# Mutational analysis of a minibinder against a HicA family toxin

The binder covered a surface spanning strands, loops and a helix of a type II toxin-antitoxin system HicA family toxin from Eubacteriales. The strands presented aromatic and aliphatic side chains, and the helix mostly polar and basic ones. All structures and binding effects described here were computed, and none was measured.

Target sequence: MISSYSDLDRVCKALGLEKKPVKKGHIWKGFANGKYVWIVVHHNNDGRNIPTGTFRQYVRKLGFNNPEEYFNFLKNL

Starting binder, 86 residues: GGEGPTISEKEAKQMIKSARKTVRKMRKQGASPKAMLRTVDSMEDSVIDKYQGDPKISVKTALAASDVDDALAAMQDELEAELAAQ

Predicted starting complex, target first:
Amino acid sequence: MISSYSDLDRVCKALGLEKKPVKKGHIWKGFANGKYVWIVVHHNNDGRNIPTGTFRQYVRKLGFNNPEEYFNFLKNL
Amino acid sequence: GGEGPTISEKEAKQMIKSARKTVRKMRKQGASPKAMLRTVDSMEDSVIDKYQGDPKISVKTALAASDVDDALAAMQDELEAELAAQ
Repeated sequence: MISSYSDLDRVCKALGLEKKPVKKGHIWKGFANGKYVWIVVHHNNDGRNIPTGTFRQYVRKLGFNNPEEYFNFLKNL
Repeated sequence: GGEGPTISEKEAKQMIKSARKTVRKMRKQGASPKAMLRTVDSMEDSVIDKYQGDPKISVKTALAASDVDDALAAMQDELEAELAAQ
């Protein structure tokens, strides 16, 4: 399955993370999934797909156990 | 108090260069894409485990760690494409 930056934005908002602007993008940070998490998103083109390796890192950094858990969370938004 | 973990931009570039060198060496030695992926995955685990989850991490360190993560992700994408082409 493939996720867009728009999907990621929805997930991070729903997790209650804070969005903080930085030079060429933004950071999402806060407490989620039982731990403090943060990710850096360099460019935010809402319709663009996240590269597979980068997506896998985001899933892990946000505290999801695997991509299926992420997509289940996204589906129920 | 105290500071959380830190990494400079220069240290991040050195980590990226070292990771690329390791994979290049493995290729010359005949390692499979799957073996190289496992190695890059291990490097990623180490970076994430060291810098993720600490609320005291600075924005500067978070950005530098993200640069390392981005490079490792690109290497993983390349190796996954090689594996799929087999």

Each variant was made from, and compared with, the best design at that point, termed the parent sequence. Mutations always refer to the binder.

## D77K

Judged against the parent sequence, D77K conferred diminished predicted binding. In binder helix 3, D77 had hydrogen-bonded to the backbone of target G53. The variant could not be placed reliably, but lysine cannot replace a carboxylate as a hydrogen-bond acceptor, which may explain the loss.

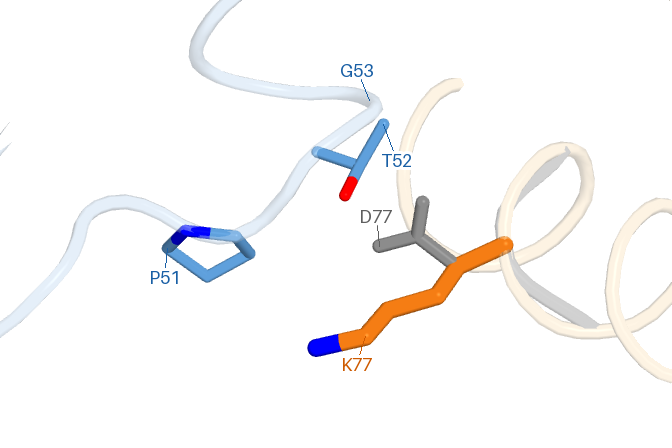
D77K overlaid on the parent pose near target P51, T52 and G53, with the old side chain gray, the new one orange and target residues blue. Here and below, any dashes link polar atoms that lie close in one sampled model; some don't hold up in repeat predictions, and the text doesn't count them.

## A62F+L63W+A65V

Modelled binding after A62F+L63W+A65V moved sharply downward. In helix 3, A62 had rested against target W38, L63 against target V22 and V40, and A65 had grazed W38. No dependable complex emerged. Crowding against the strands was plausible, although the three effects could not be separated here.

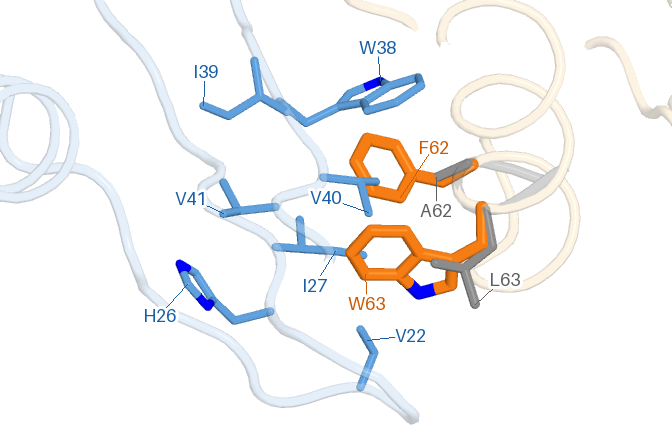
A62F and L63W overlaid on the parent pose, with target V22, I27, W38 and V40 among the residues drawn.

## Y51W

Y51W lowered predicted affinity. Y51, in helix 2, had hydrogen-bonded to target W38 through its backbone. Tryptophan could in principle do the same, so this contact did not explain the decline, and the variant's position remained uncertain.

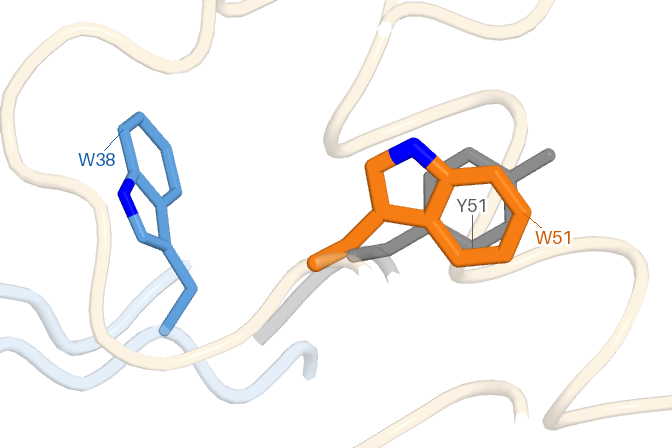
Y51W beside target W38.

## D69A

Given D69A, the binder was expected to bind worse. D69 in helix 3 had formed a salt bridge with target K61, and had engaged target Q57 by packing and a backbone hydrogen bond. The new geometry was unresolved, but alanine cannot pair with lysine, a likely cost.

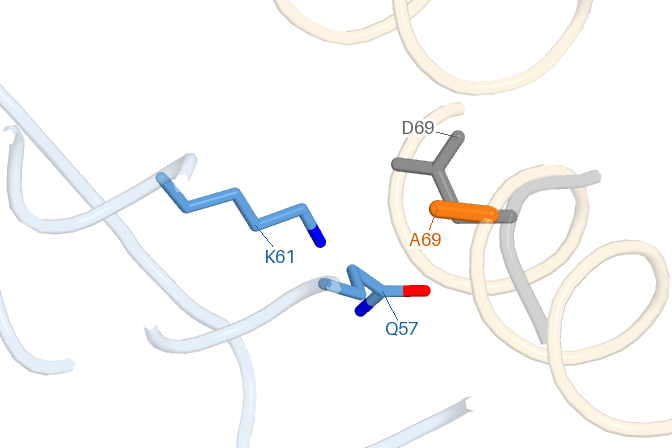
D69A with target Q57 and K61.

## Q76L

The binder with Q76L underperformed the parent sequence in the prediction. Q76 in helix 3 had only brushed target G53, and the variant had no well-defined binding mode. So marginal a contact offered little explanation.

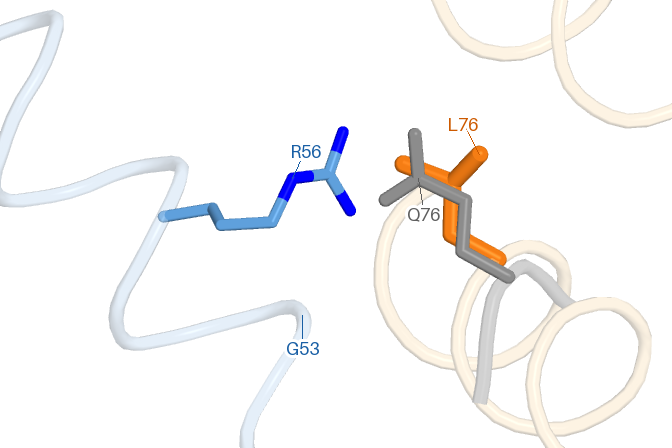
Q76L near target G53 and R56.

## P55V+I57F+A73Y

P55V+I57F+A73Y conferred weaker computed binding. Binder loop residues P55 and I57 had lain against target Y36 and W38, respectively, and A73 in helix 3 against target G53. The variant's placement was unreliable. Either a loosened loop or added bulk could have been responsible.

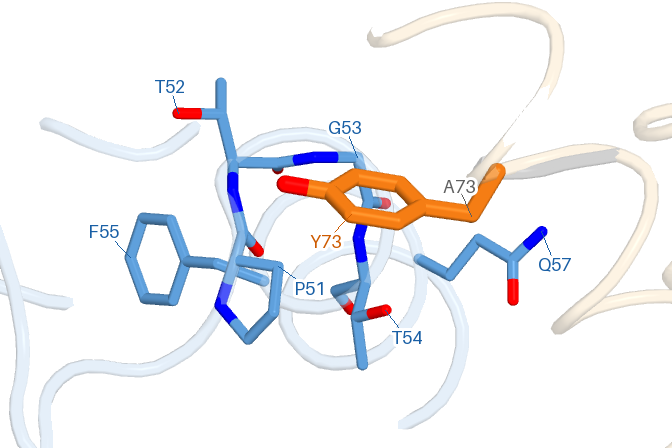
A73Y overlaid on the parent pose beside target P51 to F55 and Q57.

## L63W

Per the model, binding after L63W fell steeply. Leucine had nestled against target V22 and V40, whereas tryptophan yielded no trustworthy arrangement. The indole was probably too large for this aliphatic patch, and could have sufficed to impair the earlier triple variant containing it.

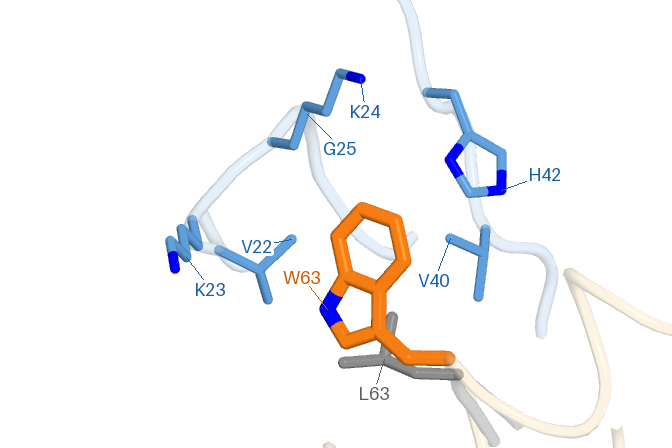
L63W with target V22 to G25, V40 and H42.

## P55W

P55W greatly reduced predicted affinity. Proline had sat against target Y36, and the variant could not be positioned with confidence. Proline restrains the backbone while offering a compact nonpolar face, and both properties may have mattered in this binder loop.

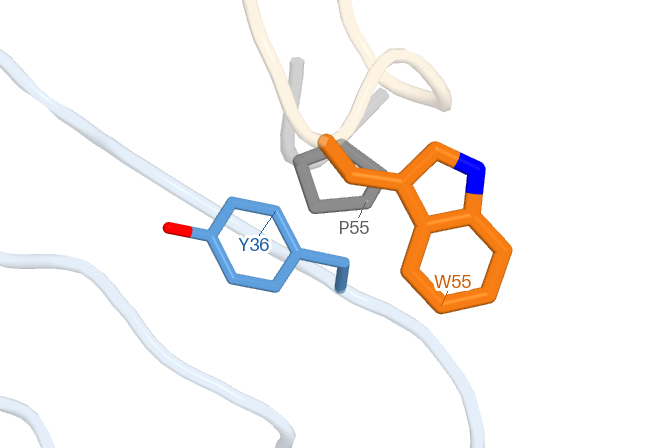
P55W overlaid on the parent pose beside target Y36.

## A62R

With A62R, the binder was expected to bind far worse. Alanine had met the ring of target W38, and no credible complex was obtained with arginine. A positive charge may have been poorly accommodated on this largely nonpolar part of a lysine-rich target.

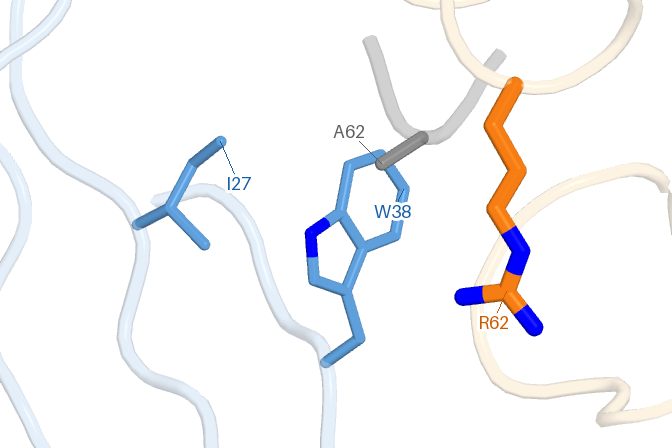
A62R with target I27 and W38.

## I48F+D49I+S66T

The binder with I48F+D49I+S66T trailed the parent sequence in modelled binding. In helix 2, I48 had leaned on target R60 and K61, while D49 had no persistent partner. S66 in helix 3 had touched target V40. The new contacts were uncertain, and no single mutation could be blamed.

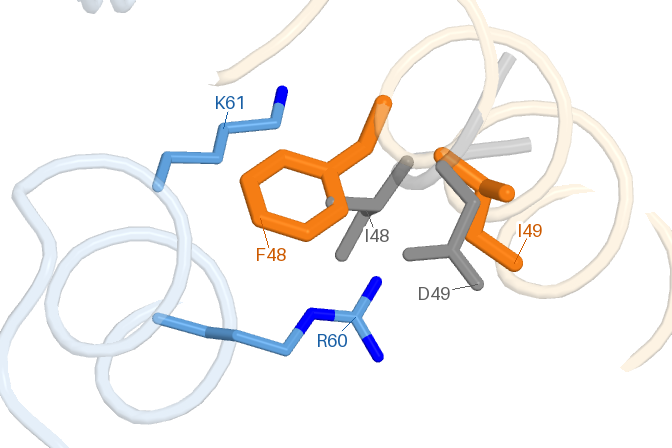
I48F and D49I near target R60 and K61.

## D49E+D54W+I57V

D49E+D54W+I57V conferred much poorer predicted binding. D49 had lacked a stable contact, loop residue D54 had skimmed target Y36, and I57 had packed against target W38. The variant found no convincing orientation. Reduced coverage of W38 or a distorted loop were possible causes.

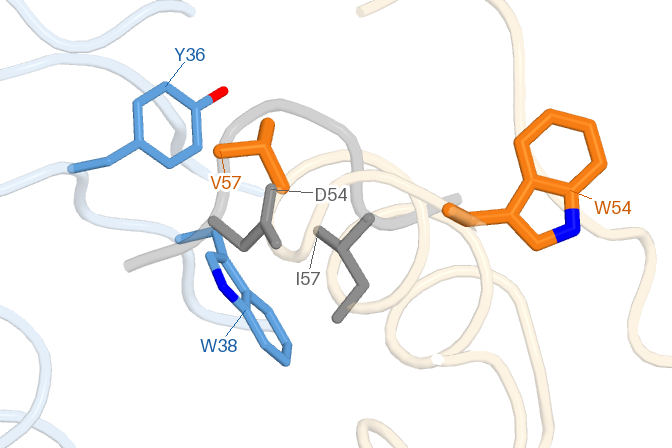
I57V and D54W with target Y36 and W38.

## S66M

Computed binding after S66M moved downward. Serine had fitted against target V40, and the methionine variant's placement was ambiguous. Although methionine suits valine chemically, there may have been room only for a small side chain.

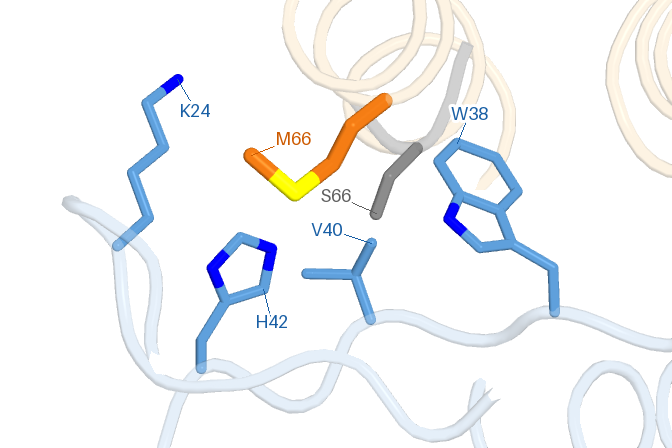
S66M among target K24, W38, V40 and H42.

## D45N

D45N raised predicted affinity substantially. In helix 2, the salt bridge from D45 to target R60 gave way to a hydrogen bond and packing between N45 and the same arginine. Elsewhere, binder D69 stopped packing against target Q57. A neutral amide costs less to desolvate than a carboxylate, which may have outweighed the lost charge pair. This variant became the parent sequence.

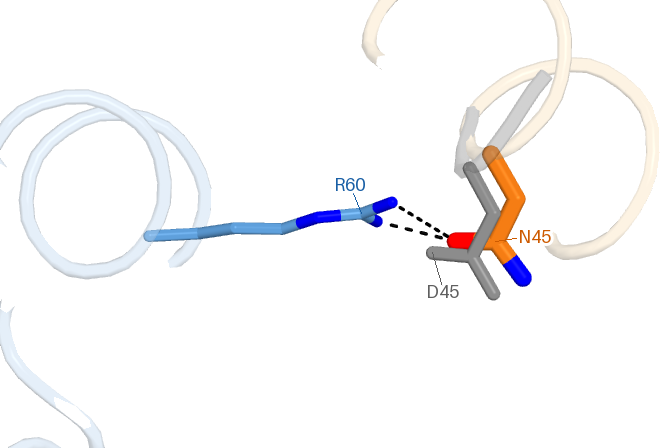
D45N beside target R60.

## I57W+A73Y+E80L

Given I57W+A73Y+E80L, the binder was expected to bind much more weakly. I57 had contacted target W38, A73 had abutted target G53, and E80 in helix 3 had formed a salt bridge with target R56. No reliable structure resulted. Leucine could not keep that bridge and the aromatics may have clashed, but none of these effects was isolated.

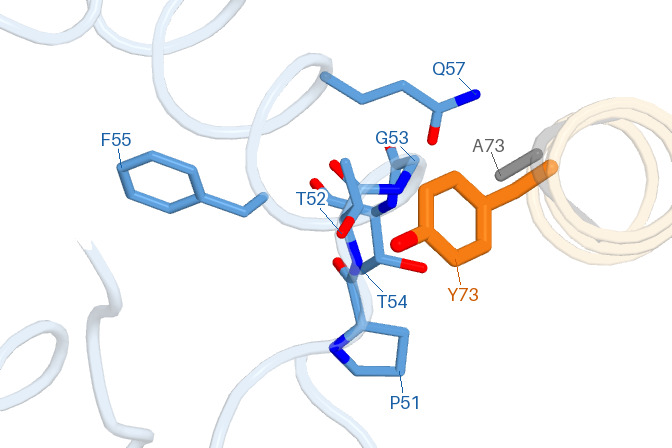
A73Y overlaid on the parent pose near target G53, T54, Q57 and their neighbours.

## D69E

The binder with D69E fell far behind the parent sequence in predicted binding. Glutamate retained both the salt bridge to target K61 and the backbone hydrogen bond to target Q57. Elsewhere, binder Y51 lost its backbone hydrogen bond to target W38, binder L63 shifted from target V22 to I27, and binder V59 gained contact with W38. The longer side chain may have displaced the binder in this background, as the local contacts did not explain the drop.

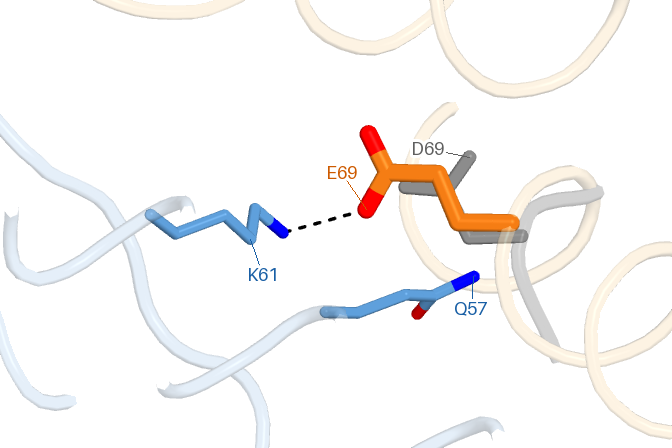
D69E with target Q57 and K61.

## A73S

A73S conferred improved predicted binding. Serine preserved alanine's packing against target G53 and added hydrogen bonds to the G53 backbone and to target Q57. That glutamine also gained packing from binder D69 and a hydrogen bond from binder D70, while losing its contacts with binder E44 and the D69 backbone. A small hydroxyl-bearing residue apparently suited this close, polar approach. The mutation joined D45N in the parent sequence.

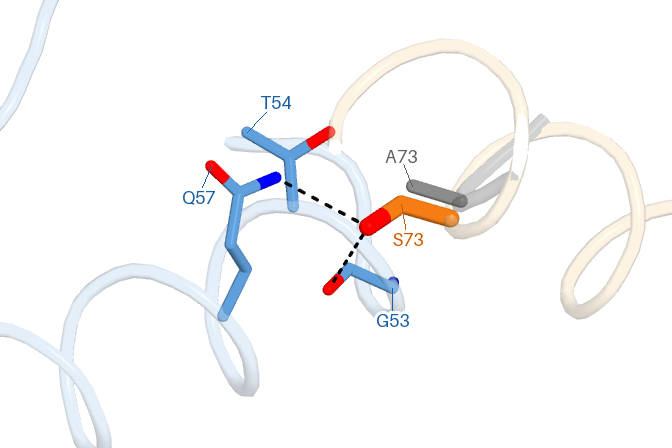
A73S with target G53, T54 and Q57.

## A35E+A62M+D69E

Per the model, binding after A35E+A62M+D69E moved upward. Position 35 in helix 2 had no lasting target contact before or after. Whereas A62 had reached only target W38, M62 spread across target I27, K29, Y36 and W38. E69, like D69, packed against target Q57 and K61 and formed a salt bridge with the latter. Binder Q52 gained hydrogen bonds to target W38 and the K61 backbone, and binder P55 gained contact with target F31.

Flexible, uncharged methionine plausibly fitted where arginine had not, although its contribution was not isolated. D69E had been unfavorable alone in the previous parent, so its effect may have depended on context. All three mutations were retained.

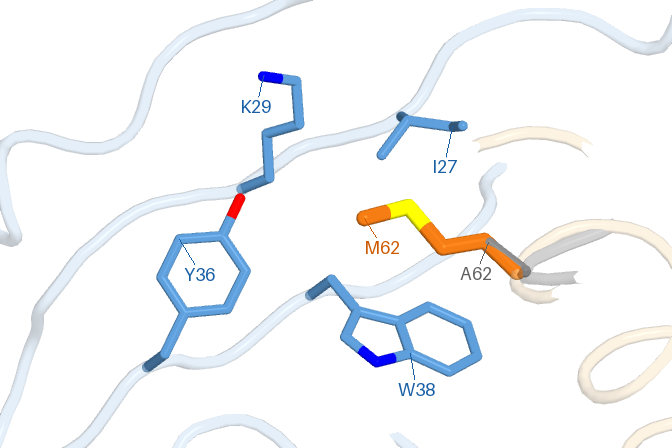
A62M with target I27, K29, Y36 and W38.

## Final design and preferences of the target

The best design carried A35E+D45N+A62M+D69E+A73S. It had a confidently modelled interface and was predicted to bind far better than the starting binder.

Final sequence: GGEGPTISEKEAKQMIKSARKTVRKMRKQGASPKEMLRTVDSMENSVIDKYQGDPKISVKTMLAASDVEDALSAMQDELEAELAAQ

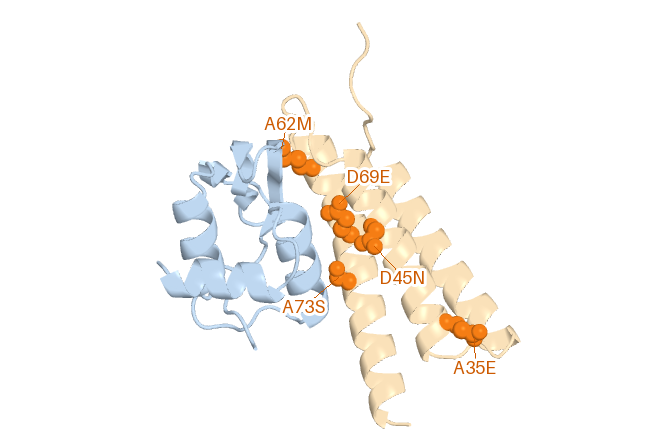
The final complex, with the target pale blue, the binder pale orange and side chains differing from the start as orange spheres.

On the target's strands, the predictions favored well-fitted nonpolar contacts centred on W38. That ring was surrounded by binder I57, M62 and A65, and hydrogen-bonded by Q52 and the Y51 backbone. Binder proline 55 suited target F31 and Y36, while leucine 63 and a small serine 66 suited target V40.

Along the target's helix, the predictions favored precise polar partners: neutral asparagine at binder position 45 for target R60, and serine at 73 for target G53 and Q57. Binder I48 packed against target R60 and K61, and acidic residues at 69, 70, 77 and 80 engaged target K61, H42, the G53 backbone and R56, respectively.

The predictions disfavored tryptophan at binder positions 51, 55 and 63, methionine at 66, leucine at 76, positive charge at 62 or 77, and loss of the acid at 69 or its lengthening alone. Aromatics at 57 and 73 appeared only in unfavorable combinations, so the evidence against them was less direct.